A lone tryptophan sits beside a tyrosine on a helix of the small ribosomal subunit protein bS16 from Sandaracinaceae, marking the site addressed here by an antibody Fv. All structures and binding outcomes are computer predictions based on a model's assessment of the interface, not measurements.

Target: MVKIRLARAGSKKRPFYHIVVTDKQNARDGRFIEQIGLYDPSKPDADARVDQDRMAYWVGVGAQVSPRVLKVSRAAAGAQAQA

Starting design: VH: DVQLQESGPSLVKPSQTLSLTCSVTGDLDIFVLWSWIRKFPGNRLEYMGYVTYSGKTTYNPSLKSRISITRDTSKNQYYLDLNSVTTEDTATYYCANFPDAYWGQGTLVTVSA VL: DIVLTQSPATLSVTPGNSVSLSCRASQSVSKFLHWYQQKSHESPRLLIKAASQLESGIPSRFSGSGSGTDFTLSINSVETEDFGMYFCQQVKESSSTFGGGTKLEIK

Predicted complex (target, then binder):
Amino acid sequence: MVKIRLARAGSKKRPFYHIVVTDKQNARDGRFIEQIGLYDPSKPDADARVDQDRMAYWVGVGAQVSPRVLKVSRAAAGAQAQA
Amino acid sequence: DVQLQESGPSLVKPSQTLSLTCSVTGDLDIFVLWSWIRKFPGNRLEYMGYVTYSGKTTYNPSLKSRISITRDTSKNQYYLDLNSVTTEDTATYYCANFPDAYWGQGTLVTVSA
Amino acid sequence: DIVLTQSPATLSVTPGNSVSLSCRASQSVSKFLHWYQQKSHESPRLLIKAASQLESGIPSRFSGSGSGTDFTLSINSVETEDFGMYFCQQVKESSSTFGGGTKLEIK
């Protein structure tokens, strides 16, 4: 099962997340298929960096998206469309 | 619910451009691959390519020199242009949206002199 | 090009029996493979995505298995409505490809 999820990064004082595509069976090995974004929870969701075309590709092939990633990605896409 | 409908000519002459429109009704997610697929006589399916909401495209390499897929998000439409057609391009053409796998009903396009 | 080879080309079955349809890829596609059903004069219908994920509204008698290069679509207790064409599609590469199909017909 392919998933798009947050992977913790940064430090204790400034945690942030990579948005990554993983296979459920490979997630325990620390491997992921692709990094498609960055999310800083201290900033508005619209400021997240999400590769929208890679997101669309993986969603289109059946990847399951965690609810937080979905919310963040939609906010970022809305901000990009206005620019 | 999302519905897709292909429209365009059913007959095209060799060397001309085949142009089709896909009209989408319903709420369209921005994470959709706006795709064109064709089915040849003999039941062979060929994925032609897609365009994303942002306008980026990916094309089947065998068609890359002749194909263009574009979209108009304000009209919920996307388009296929296939240049320099031959009789080998005779097929039923489908538009489809992924991930939810909505397909249009298909439109037969015959390329004949 | 990733080539998908479906076998058999035609499969005759009596309703009530179970069948398995094979799709083999020329190179690994991981789990990025979809299965479709297409009946005469209809558009393709997605059955299984990502090798084994049953699509909403598809009867539970359908199931998918496999990864890498070897994939199977299974239909447990075939019903008369199941006859038609079945296609696999690899979606690992952005330039996707389809298999040649298996025709499921009444014996």
């Amino acid at each position: 099962m392919v998933k798009i999820r947050l992977a913790r990064a940064g430090s204790k004082k400034r945690p942030f997340y990579h948005i990554v595509v993983t296979d459920k069976q490979n997630a325990r090995d620390g491997r992921f298929i692709e990094q498609i974004g960055l999310y800083d929870p201290s900033k508005p969701d619209a400021d997240a960096r999400v590769d929208q075309d890679r997101m669309a590709y993986w969603v289109g092939v059946g990847a399951q998206v965690s609810p937080r990633v979905l919310k963040v990605s939609r906010a970022a896409a809305g901000a990009q469309a206005q620019a | 619910d999302v519905q897709l409908q292909e429209s365009g000519p059913s007959l095209v002459k060799p060397s001309q451009t085949l142009s089709l429109t896909c009209s989408v009704t319903g709420d369209l997610d921005i994470f959709v691959l706006w795709s064109w697929i064709r089915k040849f006589p003999g039941n062979r399916l060929e994925y032609m390519g897609y365009v994303t909401y942002s306008g980026k495209t990916t094309y089947n390499p065998s068609l890359k020199s002749r194909i263009s897929i574009t979209r108009d998000t304000s009209k919920n439409q996307y388009y296929l242009d296939l240049n320099s057609v031959t009789t080998e391009d005779t097929a039923t053409y489908y538009c489809a949206n992924f991930p939810d796998a909505y397909w249009g009903q298909g439109t037969l396009v015959t390329v004949s002199a | 090009d990733i080539v998908l080879t479906q076998s058999p080309a035609t499969l005759s079955v009596t309703p009530g029996n179970s069948v398995s349809l094979s799709c083999r890829a020329s190179q690994s596609v991981s789990k990025f493979l979809h299965w479709y059903q297409q009946k005469s004069h209809e558009s393709p219908r997605l059955l299984i995505k990502a090798a084994s994920q049953l699509e909403s509204g598809i009867p539970s008698r359908f199931s998918g298995s496999g990864s890498g290069t070897d994939f199977t679509l299974s239909i447990n207790s075939v019903e008369t409505e199941d006859f038609g064409m079945y296609f696999c599609q690899q979606v690992k590469e952005s330039s996707s490809t389809f298999g040649g199909g298996t025709k499921l017909e009444i014996k």

HC and LC denote the antibody's heavy and light chains, each numbered sequentially; residues without a chain label are the target's. Each variant is made from the best design so far, called the reference, and compared with it.

Q: HC Leu33 rests on Ala56, and LC Phe32 on Val2 and Trp58. What follows from HC Leu33→Phe + LC Phe32→Leu?

A: A predicted loss, so the starting design remains the reference. Neither new side chain is placed reliably, leaving the cause unclear.

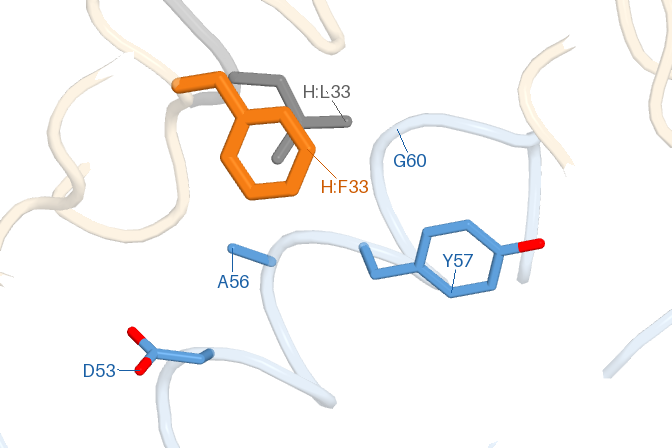
HC Leu33→Phe, with the old side chain gray, the new one orange, and target Asp53, Ala56, Tyr57 and Gly60 blue. Only one of the repeated predictions is pictured each time, with dashes for its possible hydrogen bonds; the discussion ignores those that don't recur across predictions.

Q: HC Phe98 has no consistent partner, and LC Glu93 grazes Tyr57. How does HC Phe98→Trp + LC Glu93→Ile fare?

A: It scores about level and is not kept. HC Trp98 meets Tyr57 and Gly60, but HC Phe31 and HC Pro99 leave Val59, perhaps cancelling any benefit.

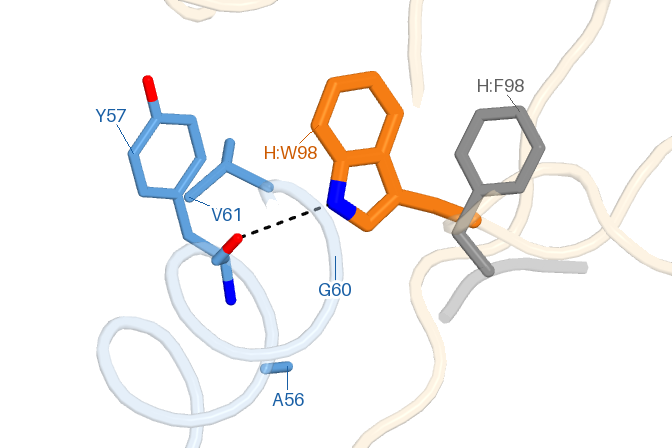
HC Phe98→Trp beside target Tyr57, Gly60 and Val61.

Q: What about HC Tyr53→Pro + LC Lys31→Arg, where the tyrosine lacks a stable contact and the lysine brushes Met1?

A: The pair is predicted to boost binding and becomes the reference. HC Pro53 nestles against Gln52, Asp53 and Ala56, while LC Arg31 forms a salt bridge with Asp23. A closer fit to the helix, the charge pairing or both could be responsible.

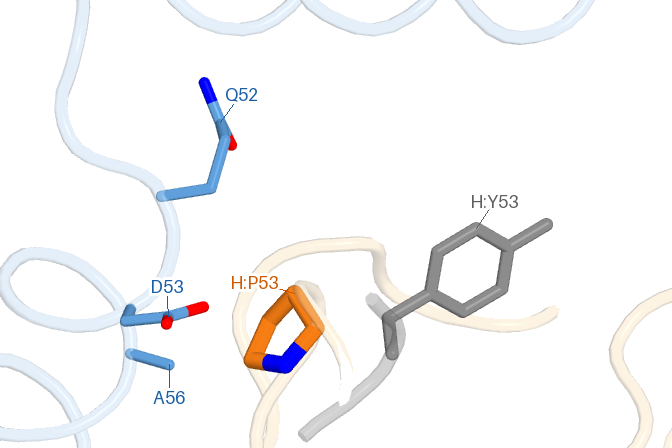
HC Tyr53→Pro with target Gln52, Asp53 and Ala56.

Q: LC Glu93 now makes no lasting contact. What does LC Glu93→Pro do?

A: It is predicted to be tolerated, and the reference stands. The proline lies against Tyr57, apparently adding little.

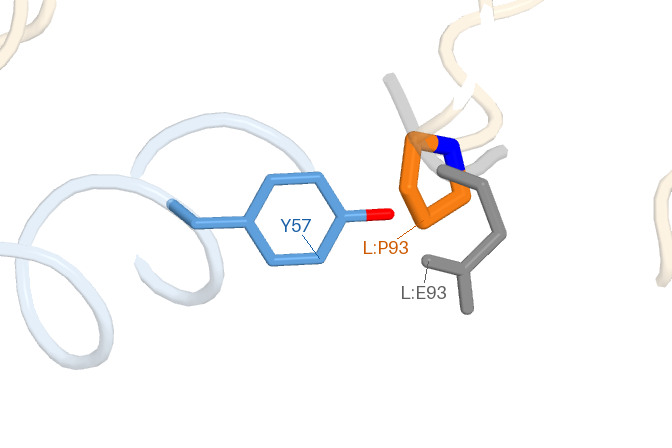
LC Glu93→Pro near target Tyr57.

Q: HC Phe31 spans Gln52, Met55, Ala56, Leu70, Ser73 and Arg74; LC Lys92 skims Tyr57. How does HC Phe31→Asn + LC Lys92→Asn compare?

A: It scores above the reference and replaces it. HC Asn31 hydrogen-bonds to Gln52, HC Asp29 and HC Ile30 settle onto Leu70, and LC Asn92 only skims Tyr57. Removing the bulky ring may let the loop sit better, though neither mutation is tested alone.

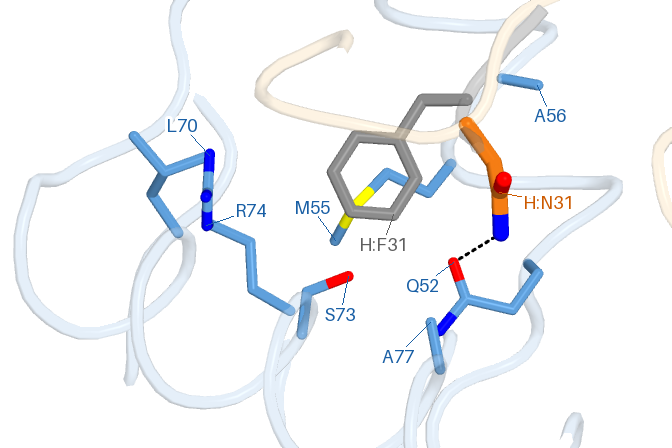
HC Phe31→Asn among target Gln52, Met55, Leu70 and Arg74.

Q: HC Pro53 touches Gln52, Asp53 and Ala56; LC Phe32 covers Val2, Trp58 and Val61. What comes of HC Pro53→Val + LC Phe32→Met?

A: The variant is inferior by the score and is dropped. HC Val53 trades packing for a backbone hydrogen bond with Asp53, and LC Met32 retains only Trp58. Both rings may fit their surfaces better than these replacements.

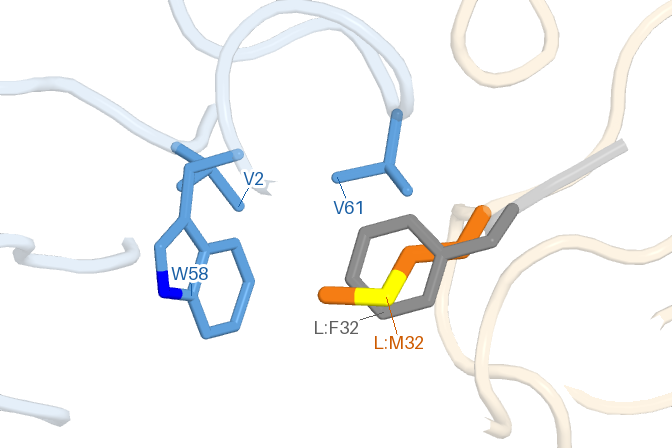
LC Phe32→Met with target Val2, Trp58 and Val61.

Q: HC Ile30 lies against Met55, Val59 and Leu70. Where does HC Ile30→Tyr land?

A: About even with the reference, which stays. The tyrosine keeps Val59 and Leu70 but not Met55, suggesting that this hydrophobic patch accepts more than one shape.

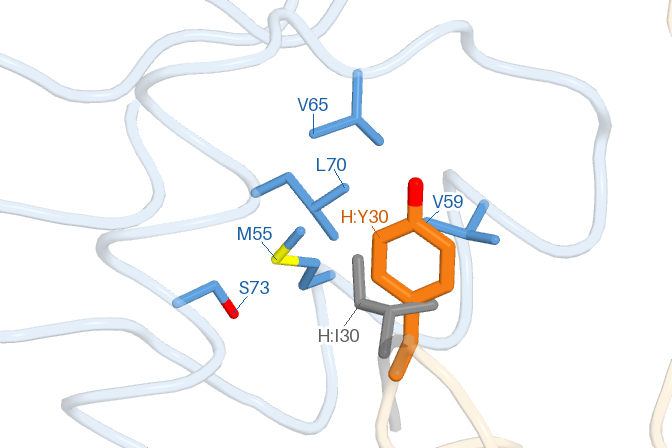
HC Ile30→Tyr beside target Met55, Val59 and Leu70.

Q: What happens with HC Ile30→Val + LC Phe32→Val, which alters that same isoleucine and the ring over Val2, Trp58 and Val61?

A: It is predicted to diminish binding and is set aside. HC Val30 reaches only Val59, and LC Val32 only Val61. Valine is probably too short at one or both positions.

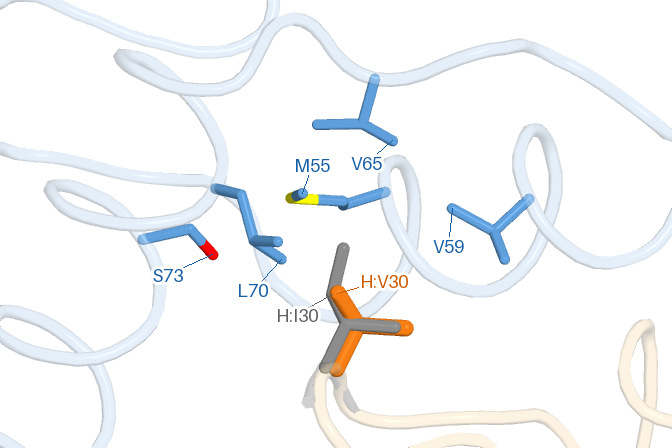
HC Ile30→Val beside target Met55, Val59 and Leu70.

Q: HC Pro99, in the third heavy-chain binding loop, presses on Val59 and Gly60. What is the effect of HC Pro99→Gly?

A: A predicted gain, carried forward as the new reference. The glycine hardly reaches Gly60, but HC Phe98 gains packing against Tyr57, and LC Val91 a backbone hydrogen bond with it. A smaller, more flexible residue plausibly lets its neighbours settle against the helix.

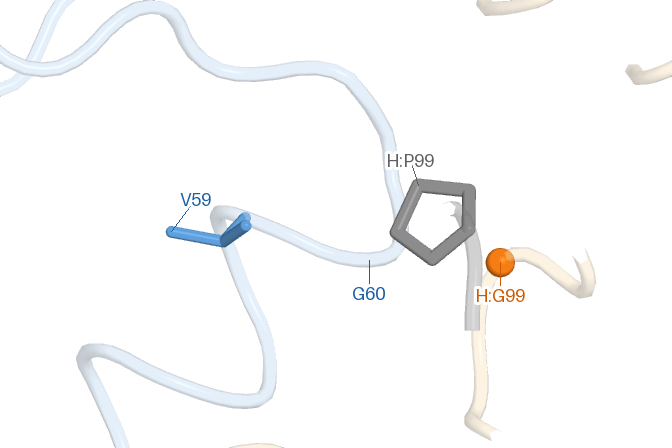
HC Pro99→Gly near target Val59 and Gly60.

Q: HC Asn31 hydrogen-bonds to Gln52, and HC Phe98 contacts Tyr57, Gly60 and Val61. How does HC Asn31→Gly + HC Phe98→Tyr do?

A: It scores below the reference and is discarded. The glycine gives up the Gln52 bond, the tyrosine loses Val61, and LC Asn92 loses a backbone hydrogen bond with Tyr57. Any of these might contribute.

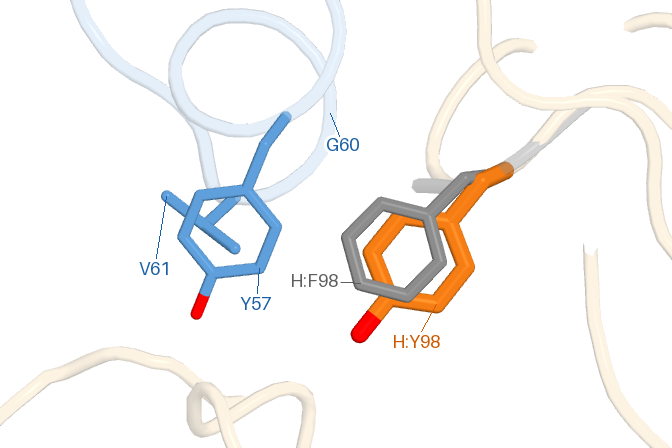
HC Phe98→Tyr with target Tyr57, Gly60 and Val61.

Q: HC Asp29 forms a salt bridge with Arg74, as LC Arg31 does with Asp23. What results from HC Asp29→Glu + LC Arg31→Tyr?

A: Little predicted change, so neither is adopted. Both bridges disappear, but LC Tyr31 hydrogen-bonds to Asp23 and leans on Met1 and Val2, while HC Asp27 pairs with Arg74. These substitutes may compensate.

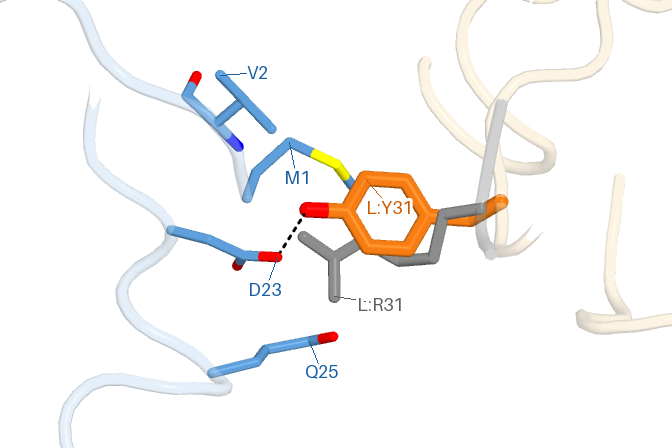
LC Arg31→Tyr among target Met1, Val2, Asp23 and Gln25.

Q: HC Leu33 touches Ala56 and Tyr57; HC Pro53 touches Gln52, Asp53 and Ala56. What about HC Leu33→Ile + HC Pro53→Gln?

A: This pair is predicted to be damaging and is left behind. The isoleucine keeps both partners, but the glutamine merely grazes Asp53, and LC Val91 and LC Asn92 lose their backbone bonds with Tyr57. Those losses seem to outweigh new polar contacts elsewhere.

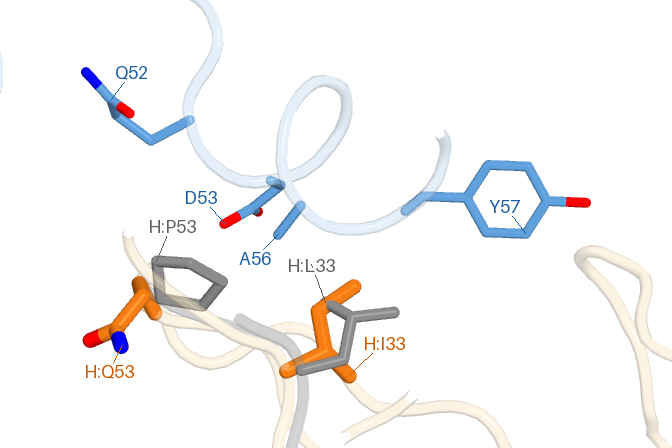
HC Leu33→Ile + HC Pro53→Gln with target Gln52, Asp53, Ala56 and Tyr57.

Q: HC Asp29 pairs with Arg74, and LC Gln53 hydrogen-bonds to the Gly62 backbone. How does HC Asp29→Glu + LC Gln53→Tyr fare?

A: It is roughly equal by the score, leaving the reference unchanged. The glutamate loses the salt bridge but keeps a backbone bond with Arg74, and the tyrosine moves onto Met1. A new bridge from LC Glu93 to Arg54 may help balance the exchange.

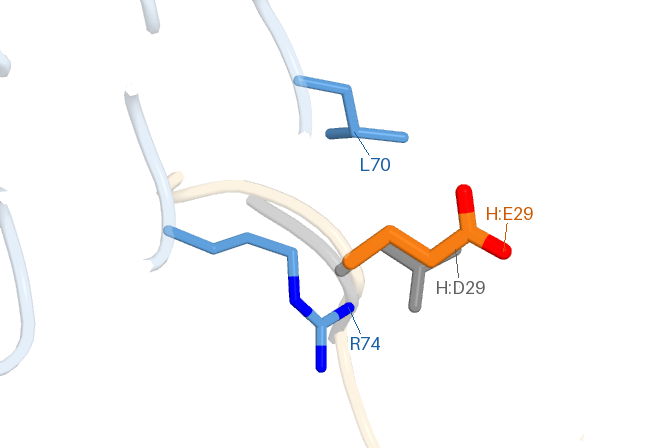
HC Asp29→Glu near target Leu70 and Arg74.

Q: HC Leu33 sits on Ala56 and Tyr57, and HC Ser54 hydrogen-bonds to Asp53. What does HC Leu33→Arg + HC Ser54→Met bring?

A: A predicted loss, and the reference holds. HC Arg33 comes close to Arg54, while the methionine keeps a backbone bond with Asp53 but has no hydroxyl to offer it. Charge repulsion and lost hydrogen bonds, including those with Gln52 and Tyr57, are likely causes.

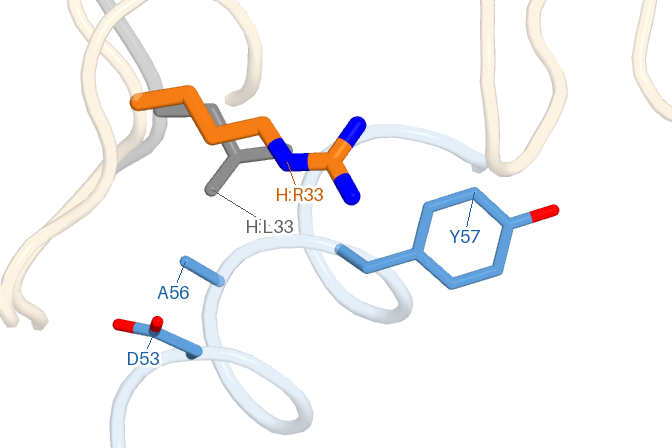
HC Leu33→Arg beside target Asp53, Ala56 and Tyr57.

Q: With HC Pro53 on Gln52, Asp53 and Ala56, and LC Phe32 on Val2, Trp58 and Val61, how does HC Pro53→Ala + LC Phe32→Asn compare?

A: It scores below the reference and is not retained. The alanine makes just a backbone bond with Asp53, the asparagine scarcely meets Val61, and the LC Arg31 bridge to Asp23 breaks. Reduced nonpolar packing at either position could explain this.

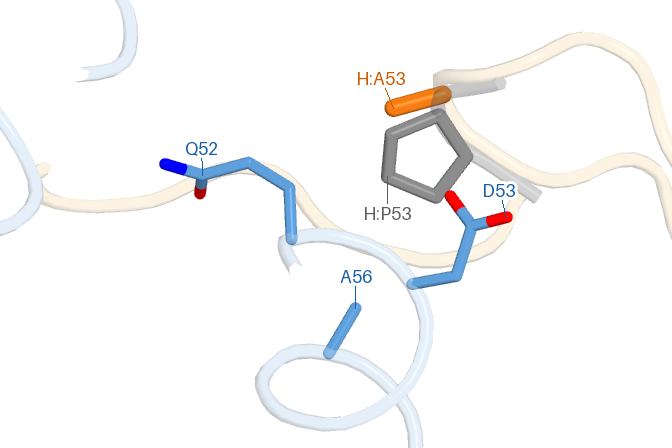
HC Pro53→Ala with target Gln52, Asp53 and Ala56.

The best design overall carries HC Phe31→Asn + HC Tyr53→Pro + HC Pro99→Gly + LC Lys31→Arg + LC Lys92→Asn. It scores far above the start, with moderate confidence in its predicted interface.

Final design: VH: DVQLQESGPSLVKPSQTLSLTCSVTGDLDINVLWSWIRKFPGNRLEYMGYVTPSGKTTYNPSLKSRISITRDTSKNQYYLDLNSVTTEDTATYYCANFGDAYWGQGTLVTVSA VL: DIVLTQSPATLSVTPGNSVSLSCRASQSVSRFLHWYQQKSHESPRLLIKAASQLESGIPSRFSGSGSGTDFTLSINSVETEDFGMYFCQQVNESSSTFGGGTKLEIK

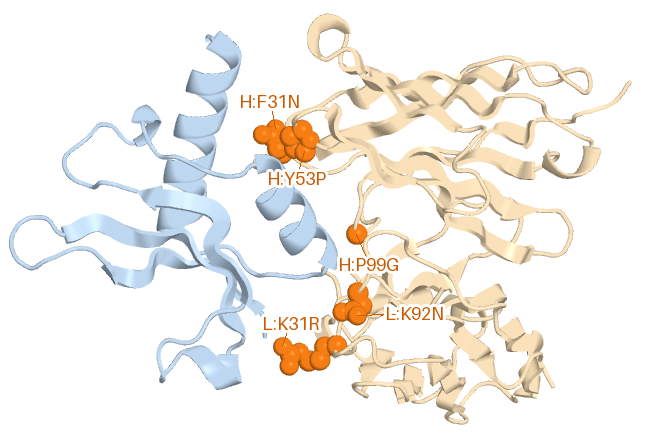
The final complex, with the target pale blue, the binder pale orange and the mutated side chains as orange spheres.

The predictions favor a close, largely nonpolar fit along the helix bearing Tyr57 and Trp58. That means phenylalanine at LC 32 over Val2, Trp58 and Val61, compact proline at HC 53, and isoleucine or tyrosine at HC 30 against Val59 and Leu70. HC Leu33 and HC Phe98 pack against Tyr57, with glycine preferred over proline at HC 99. That glycine is the only gain traced to a single mutation; the other preferences rest mostly on paired changes.

Around this core, the predictions favor hydrogen-bonding side chains, with HC Asn31 facing Gln52, and HC Thr52 and HC Ser54 facing Asp53. LC Arg31 and HC Asp29 complement Asp23 and Arg74, although other partners appear able to substitute. The results caution against smaller or polar residues at LC 32, replacing HC Pro53, and positive charge at HC 33 near Arg54. Bulk alone is no guide, since a smaller residue can be predicted to help when its neighbours fit better.